The target, an HTH domain-containing protein from Pasteurellaceae (possibly a single domain of it): MDNLKPNAEIYHNPSREYISRLLTELQQHMSTSQIAKRLGVNRSTIYNYLREETDQRFTPCPYAVQFTLEVLLKSLKD

The starting binder, a nanobody of 116 residues: EVQLVESGGGLVQAGGSLGLSCSASGLIFSDASMGWYRQAPGKQREFVARILEPGITLYADTVKGRFTISRDNAKNTVYLQMNSLKPEDTAVYYCSSVSDESGPYWGQGTLVTVSS

Backbone model:
């Protein structure tokens, strides 16, 4: 991950496929609740990013949250 | 003490099916996010599937449509049904658990060999 300068117009990818890859890597190390606390969101909000896109509760992940996930994952790899 | 015990591994022909299970003890199973990972010789461990606390399932692209993860909270067990197996699926399969109060924990692994 080399997106050190955030830019939603270029980098925002709210697809369930992409967001789930970030979260599954984090979940090798952190619970869903721990991730939610680090993001400043409720655990249920994390679940809604990961539901099937046909589910009424599905919510596309905002770019600010995506970027924070990317930074958090980079910090665990350091 | 948390223990995760995988079973169901073995030798299977390409195109075949195999069911894995992982029994968990020493944790509040319904609070845990359960996962399957695999590691082939000389390669890094890779994500296979995860089932979150409310039953949301996530799959690696390489297994989507062929593998199904499920859980039985009454039996403290997570399952991985593997269909349409390929030689590339040959690996040691590991069960994992993460919850608010404990983890991450890993099982010792079960070997799956898919012959061509």
């Amino acid at each position: 991950m080399d997106n050190l300068k955030p830019n939603a117009e270029i980098y925002h990818n709210p697809s369930r496929e992409y967001i789930s890859r970030l979260l599954t890597e984090l979940q090798q190390h952190m619970s869903t609740s721990q991730i939610a606390k680090r993001l400043g969101v409720n655990r249920s909000t994390i679940y809604n990013y990961l539901r099937e896109e046909t589910d009424q509760r599905f919510t596309p992940c905002p770019y600010a949250v995506q970027f924070t996930l990317e930074v958090l994952l980079k910090s665990l790899k350091d | 003490e948390v223990q995760l015990v995988e079973s169901g591994g073995g030798l299977v022909q390409a195109g075949g099916s195999l069911g894995l299970s992982c029994s968990a003890s020493g944790l509040i199973f319904s609070d845990a996010s359960m996962g399957w990972y695999r590691q082939a010789p000389g390669k890094q461990r890779e994500f296979v599937a995860r089932i979150l606390e409310p039953g949301i399932t996530l799959y690696a692209d390489t297994v989507k449509g062929r593998f199904t993860i499920s859980r039985d909270n009454a039996k403290n067990t997570v399952y991985l049904q593997m269909n349409s197996l390929k030689p590339e699926d040959t690996a040691v399969y590991y069960c994992s658990s993460v919850s608010d109060e404990s983890g991450p924990y890993w099982g010792q692994g079960t070997l799956v060999t898919v012959s061509s």

The site was mostly helical, taking in the target's residues from Arg16 to Ser33 and from Arg43 to Arg51. The nanobody's CDR2 gathered around the target's Tyr47 and reached across to Ser20, Thr24 and Gln27. CDR3 lay by the target's loop at Met30 and Ser31, while the framework residues Tyr37 and Phe47 rested against the target's Gln28 and Thr24, respectively. Numbering runs sequentially along each chain and follows no antibody scheme.

Every structure here was predicted, and every outcome reflects a computed assessment of the interface rather than a measurement. Each step was made on the best design so far, called the reference.

## Step 1: E101Y and P104T

Scoring E101Y with P104T suggested better binding to the target. In CDR3, position 101 had no steady contact as either glutamate or tyrosine. Pro104 had rested against the target's Gln28, and threonine, which has a hydroxyl to donate, formed a hydrogen bond to that residue's backbone. The binder's Leu58 lost touch with the target's Leu50. The new bond may have helped, but the edits were not tested apart. Both entered the reference.

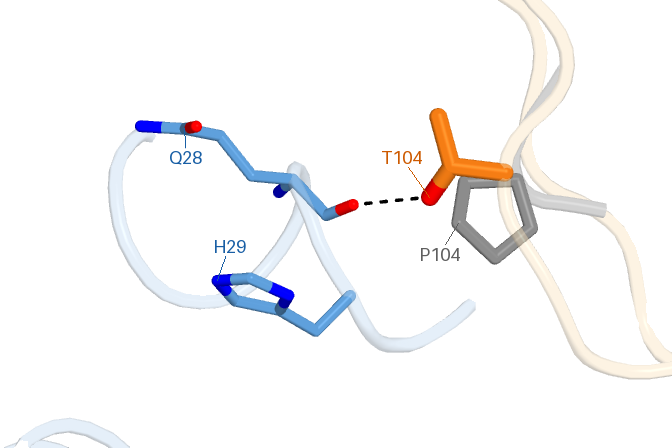
P104T beside the target's Gln28 and His29, with the old side chain in gray, the new one in orange and target residues in blue. In every panel, a dashed line is a polar contact in that particular model; the text goes by what most predictions agree on, which may be fewer bonds.

## Step 2: P54L

The model said P54L weakened the interface. This CDR2 position touched the target's Tyr47 both before and after, but the neighboring Glu53 stopped packing against that ring, and the binder's Ile56 left the target's Arg51. A salt bridge gained between the binder's Asp61 and the target's Arg21 did not compensate. Leucine's longer side chain may have unsettled the loop, and the reference kept its proline.

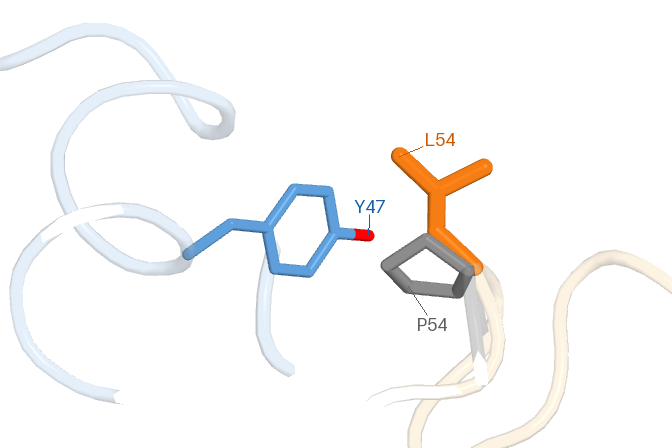
P54L beside the target's Tyr47.

## Step 3: L58Q

On this prediction, L58Q would make binding stronger. Leu58 in CDR2 had leaned on the target's Ser20. Glutamine hydrogen-bonded to the target's Ser20 and Gln27 and also lay against its Leu50, so an amide seemed to suit this partly polar patch better than a hydrocarbon. Elsewhere in the binder, Arg50 gained a hydrogen bond to the target's Gln27, Glu53 lost its packing against Tyr47, and Thr104 lost its bond to Gln28. The edit was carried forward.

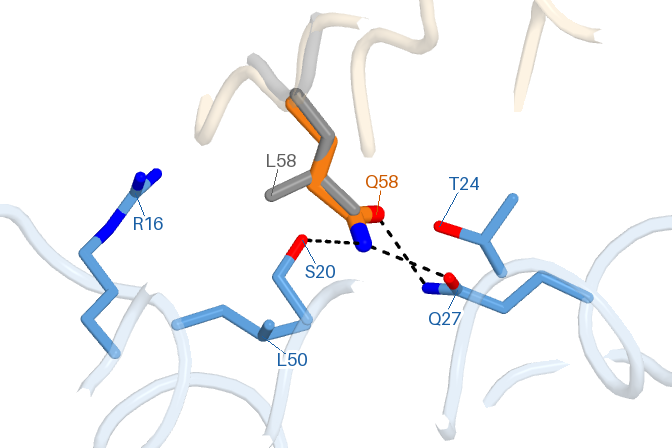
L58Q among the target's Ser20, Thr24, Gln27 and Leu50.

## Step 4: Q58L and T104P

Scoring Q58L with T104P, a return to two starting residues, suggested much poorer binding. Leu58 fitted against the target's Ser20, Thr24 and Leu50 but could not replace glutamine's hydrogen bonds, and the bond from the binder's Arg50 to Gln27 disappeared too. Position 104 only grazed the target's Gln28 and His29 either way. Read alongside step 3, this pointed to position 58 as the likelier cause. The reference stood.

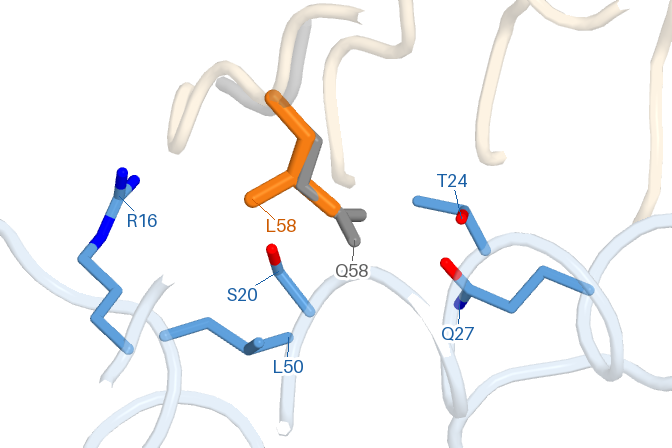
Q58L among the target's Ser20, Thr24, Gln27 and Leu50.

## Step 5: P54L and D100S

The model said P54L with D100S greatly weakened the interface. Pro54 had touched the target's Tyr47, and Asp100 in CDR3 had hydrogen-bonded to the target's Ser31 and Ser33. The variant could not be placed reliably, so its contacts were unknown. Since P54L alone had cost less on an earlier reference, losing the aspartate plausibly added to the damage. Neither edit was kept.

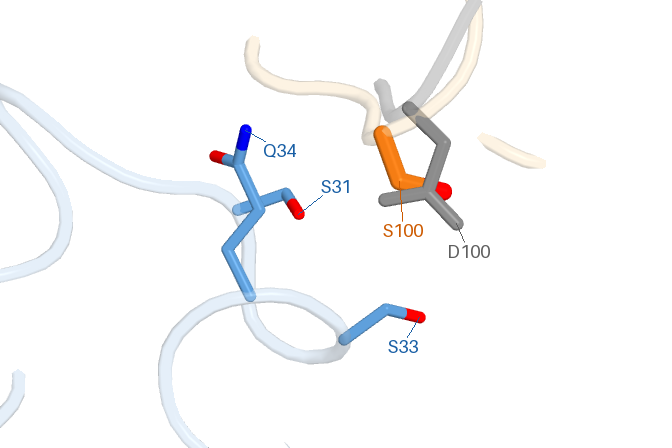
D100S near the target's Ser31, Ser33 and Gln34.

## Step 6: L52W and I56W

On this prediction, L52W with I56W would make binding far weaker. In CDR2, Trp56 kept isoleucine's contacts with the target's Tyr47, Leu50 and Arg51, but position 52 traded Tyr47 for the target's Leu23, Gln27, Thr32 and Leu50. The binder's Glu53 lost its hydrogen bond to Tyr47, and Gln58 shifted from Gln27 and Leu50 toward Ser20, while the binder's own Ser33 picked up a bond to Gln27. Two bulky rings may have crowded out better interactions. Both were dropped.

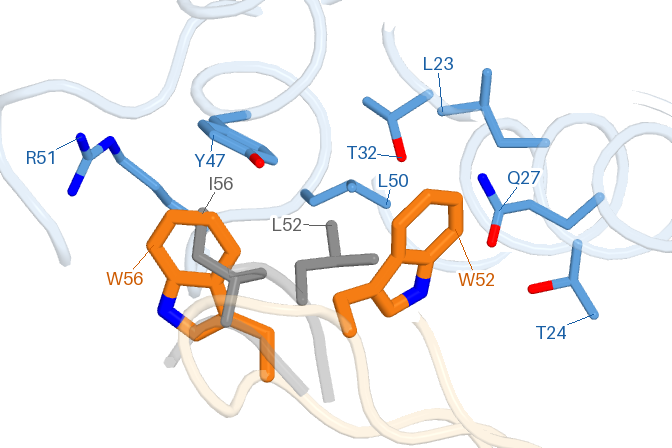
L52W and I56W with the target's Leu23, Gln27, Thr32, Tyr47, Leu50 and Arg51.

## Step 7: R50L and L52Y

Scoring R50L with L52Y suggested much poorer binding. The binder's Arg50, in CDR2, had hydrogen-bonded to the target's Gln27, whereas leucine could only rest against Gln27 and Thr24. Tyr52 met the target's Gln27 and Leu50 instead of Tyr47, and the binder's Gln58 lost its hold on those same two residues. As in step 6, a ring at position 52 may have competed with Gln58 for room. The reference was unchanged.

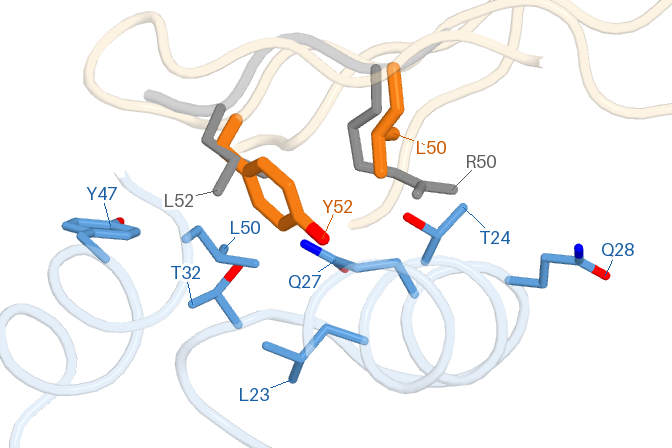
R50L and L52Y with the target's Thr24, Gln27, Tyr47 and Leu50.

## Step 8: I56T and T57I

According to the model, I56T with T57I sharply weakened the interface. Ile56 had spanned the target's Tyr47, Leu50 and Arg51, and its CDR2 neighbor Thr57 had made a backbone hydrogen bond to the target's Arg16. No dependable arrangement emerged for the variant. A smaller, more polar residue at 56 would probably cover that patch less well, though either edit could have been responsible. Both were discarded.

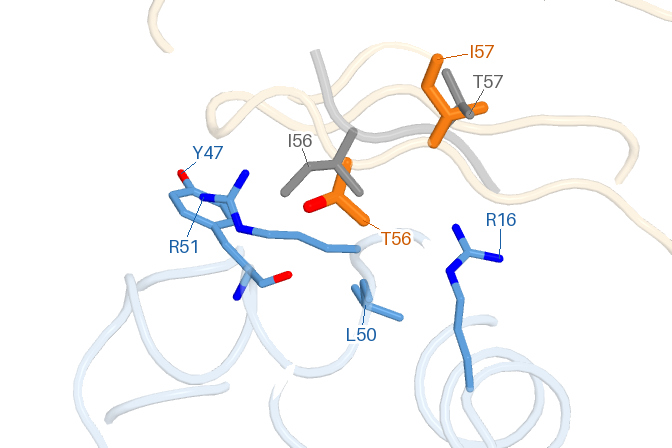
I56T and T57I laid onto the earlier design's pose, with the target's Arg16, Tyr47, Leu50 and Arg51.

## Step 9: V98L and S99T

On this prediction, V98L with S99T would make binding far weaker. In CDR3, Leu98 sat against the target's Met30 and Ser31 just as valine had, and position 99 still only brushed Ser31. Each edit added a single carbon, and the contacts did not explain so large a drop. The reference stayed as it was.

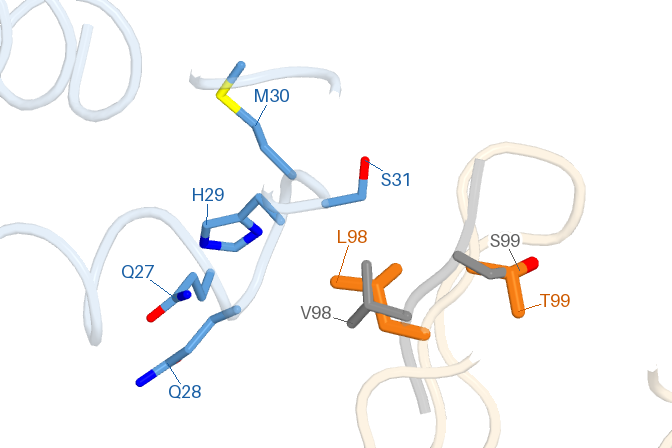
V98L and S99T beside the target's His29, Met30 and Ser31.

## Step 10: P54Y and T104N

Scoring P54Y with T104N pointed to much poorer binding. Pro54 had lain against the target's Tyr47, while Thr104 had skimmed the target's Gln28 and His29. The variant's placement was too uncertain to give new contacts. Too much bulk at position 54 would fit with step 2, but the asparagine could not be ruled out. Neither edit went forward.

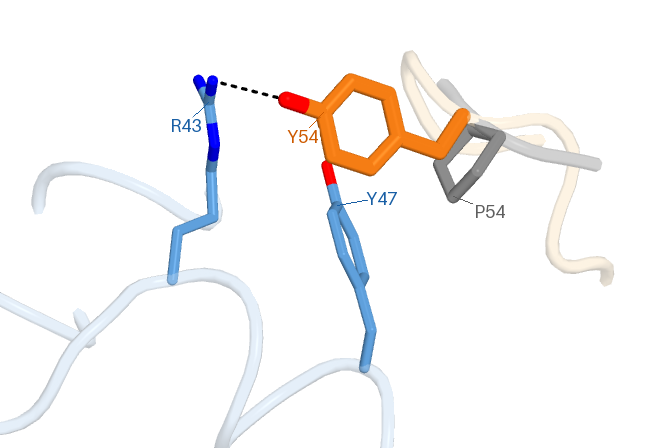
P54Y near the target's Arg43 and Tyr47.

## Step 11: E53Y and S99M

The model said E53Y with S99M severely weakened the interface. Glu53 in CDR2 had hydrogen-bonded to the target's Tyr47, and Ser99 had hardly reached the target's Ser31. Again there was no trustworthy complex to inspect. A carboxylate is a good partner for a tyrosine hydroxyl, so its loss may have mattered, as may the longer side chain at 99. Both edits were set aside.

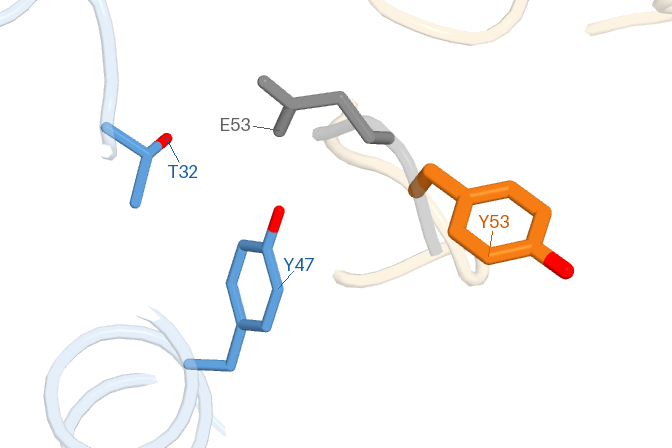
E53Y laid onto the earlier design's pose, with the target's Thr32 and Tyr47.

## Step 12: I28T and P54V

On this prediction, I28T with P54V would make binding stronger. The binder's position 28, in CDR1, had no lasting target contact before or after. Val54 kept proline's contact with the target's Tyr47, and the adjacent Glu53 settled against that ring again, although the binder's Arg50 lost its hydrogen bond to Gln27. Compact valine may have fitted where leucine had not, but its effect could not be separated from that of I28T. Both joined the reference.

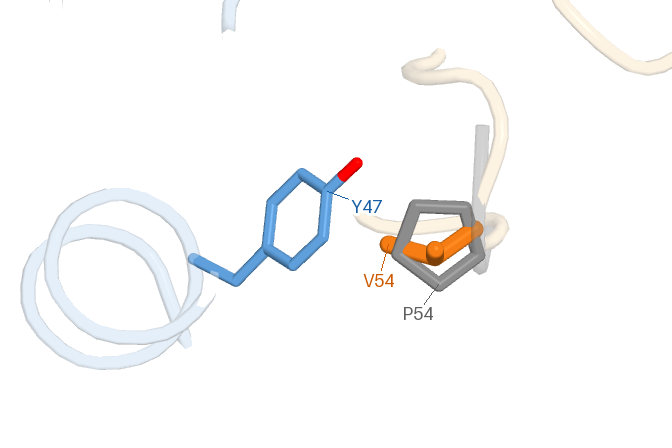
P54V beside the target's Tyr47.

## Step 13: V54I and Q58G

Scoring V54I with Q58G suggested much poorer binding. Ile54 still touched the target's Tyr47. Gln58 had by now been hydrogen-bonding to the target's Ser20, Thr24 and Gln27 and touching its Leu50, and glycine kept none of this.

Around the gap, the binder's Arg50 moved from Gln27 to Ser20. In the framework, Lys64 gained a salt bridge to the target's Glu17, Asp61 lost its bridge to Arg21, and Trp106 came off Gln28. Removing the glutamine side chain was the likelier cause, and neither edit was kept.

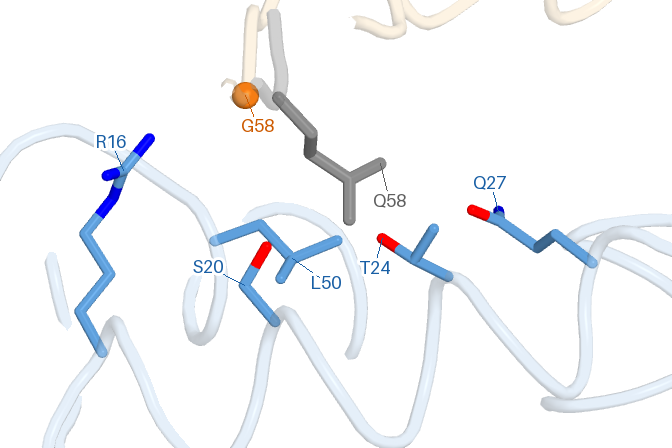
Q58G with the target's Ser20, Thr24, Gln27 and Leu50.

## Step 14: R50Y and L52F

In the model, R50Y with L52F greatly weakened the interface. Tyr50 kept arginine's contact with the target's Gln27, added a hydrogen bond to it and reached Thr24. Phe52 held on to the target's Tyr47 while spreading onto its Gln27 and Leu50. However, the binder's Gln58 lost its bonds to Thr24 and Gln27, gaining only packing, and Glu53 exchanged a bond to the target's Thr32 for a salt bridge to Arg43. The rings apparently made their contacts at the expense of more useful ones. The reference stood.

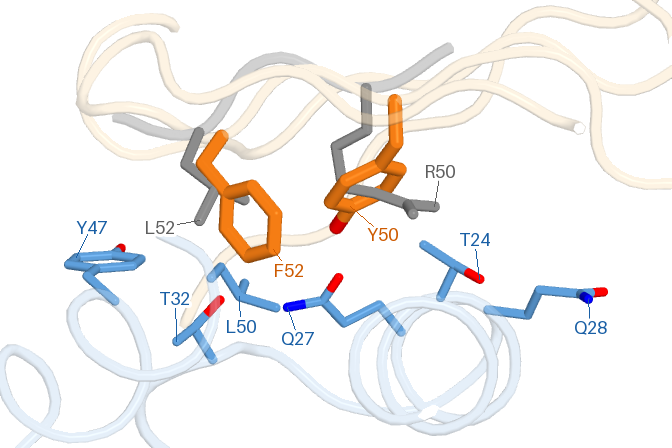
R50Y and L52F with the target's Thr24, Gln27, Thr32, Tyr47 and Leu50.

## Step 15: T104S

On this prediction, T104S would leave binding about the same. Serine, like threonine, made only glancing contact with the target's Gln28 and His29, so the extra methyl group seemed to matter little. The reference kept Thr104.

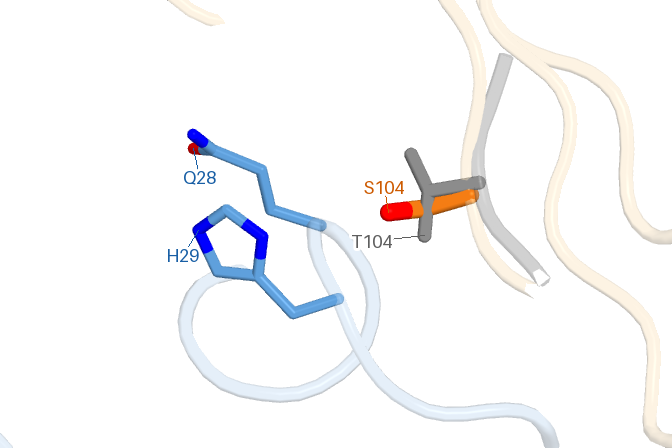
T104S beside the target's Gln28 and His29.

## Step 16: V98Q

Scoring V98Q suggested much poorer binding. Valine had touched the target's Met30 and Ser31, whereas glutamine kept only Ser31. The binder's Trp106 also left Gln28, and Glu53 gave up its Thr32 bond and Tyr47 packing for a salt bridge to Arg43. A restored bond from the binder's Arg50 to Gln27 did not make up the difference. A longer, polar side chain was probably a poor partner for the methionine, and valine stayed.

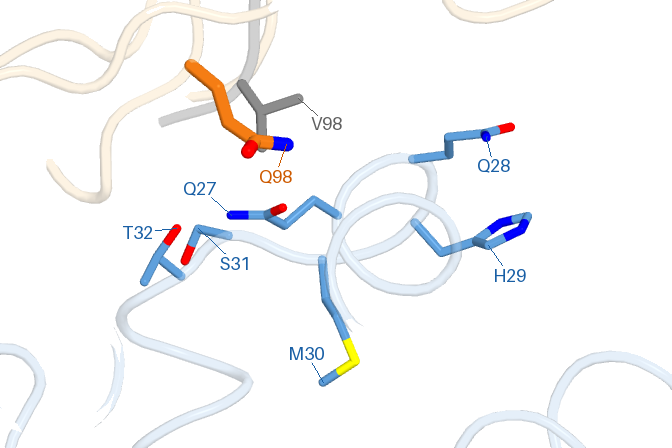
V98Q beside the target's Gln28, Met30, Ser31 and Thr32.

## Step 17: D100A and T104R

The model said D100A with T104R sharply weakened the interface. Alanine's side chain could not replace Asp100's hydrogen bonds to the target's Ser31 and Ser33, and arginine brought bulk and charge where Thr104 had just grazed the target's Gln28 and His29. The variant found no reliable position on the target, echoing the loss of Asp100 in step 5, though neither step isolated that loss. Both edits were dropped.

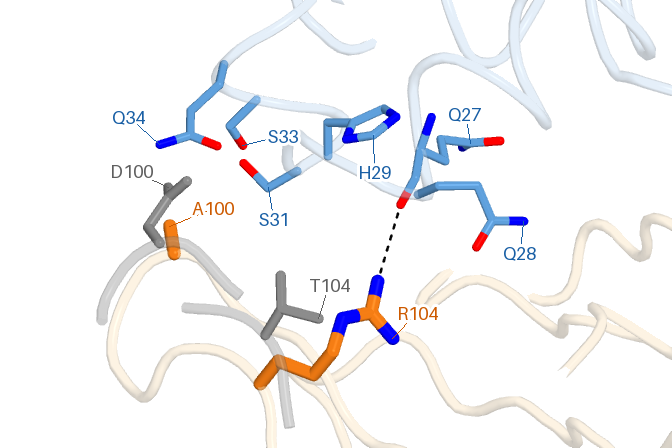
D100A and T104R with the target's Gln28, His29, Ser31 and Ser33.

## What the predictions favor

The best design was the reference from step 12, carrying I28T, P54V, L58Q, E101Y and P104T. It was predicted to bind far better than the start, and its interface was modelled with confidence.

Its sequence: EVQLVESGGGLVQAGGSLGLSCSASGLTFSDASMGWYRQAPGKQREFVARILEVGITQYADTVKGRFTISRDNAKNTVYLQMNSLKPEDTAVYYCSSVSDYSGTYWGQGTLVTVSS

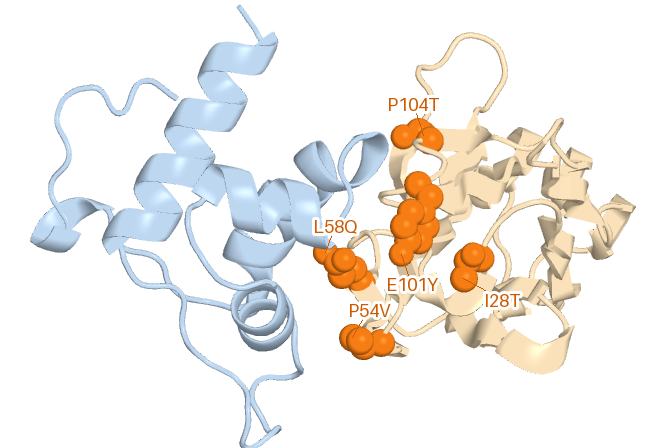
The whole final complex, with the target in pale blue, the binder in pale orange and the side chains that differ from the start as orange spheres.

The predictions favor a binder that meets the target's Ser20, Thr24 and Gln27 with hydrogen bonds. Glutamine at binder position 58 did this, and it was the only improvement traced to a single edit. Around the target's Tyr47, they favor modest aliphatic side chains, namely the binder's Leu52, Val54 and Ile56, with Glu53 as a hydrogen-bonding partner. The binder's Arg50 remained against the target's Gln27, and the untested framework aromatics Tyr37, Phe47 and Trp106 covered the target's Thr24 and Gln28.

In CDR3, the predictions favor a small hydrophobic valine at 98 against the target's Met30, an aspartate at 100 for the target's Ser31 and Ser33, and either threonine or serine at 104. The binder's Thr28 and Tyr101 were carried along without any demonstrated contribution.

The single edits argue against leucine at 54 or 58 and glutamine at 98. The paired edits, with less certainty about the cause, argue against aromatic rings at 52, replacing Arg50, Glu53, Ile56 or Asp100, and enlarging positions 98 and 99. Extra bulk in CDR2 repeatedly added contacts yet lowered predicted binding when it came at the cost of Gln58's hydrogen bond to the target's Gln27.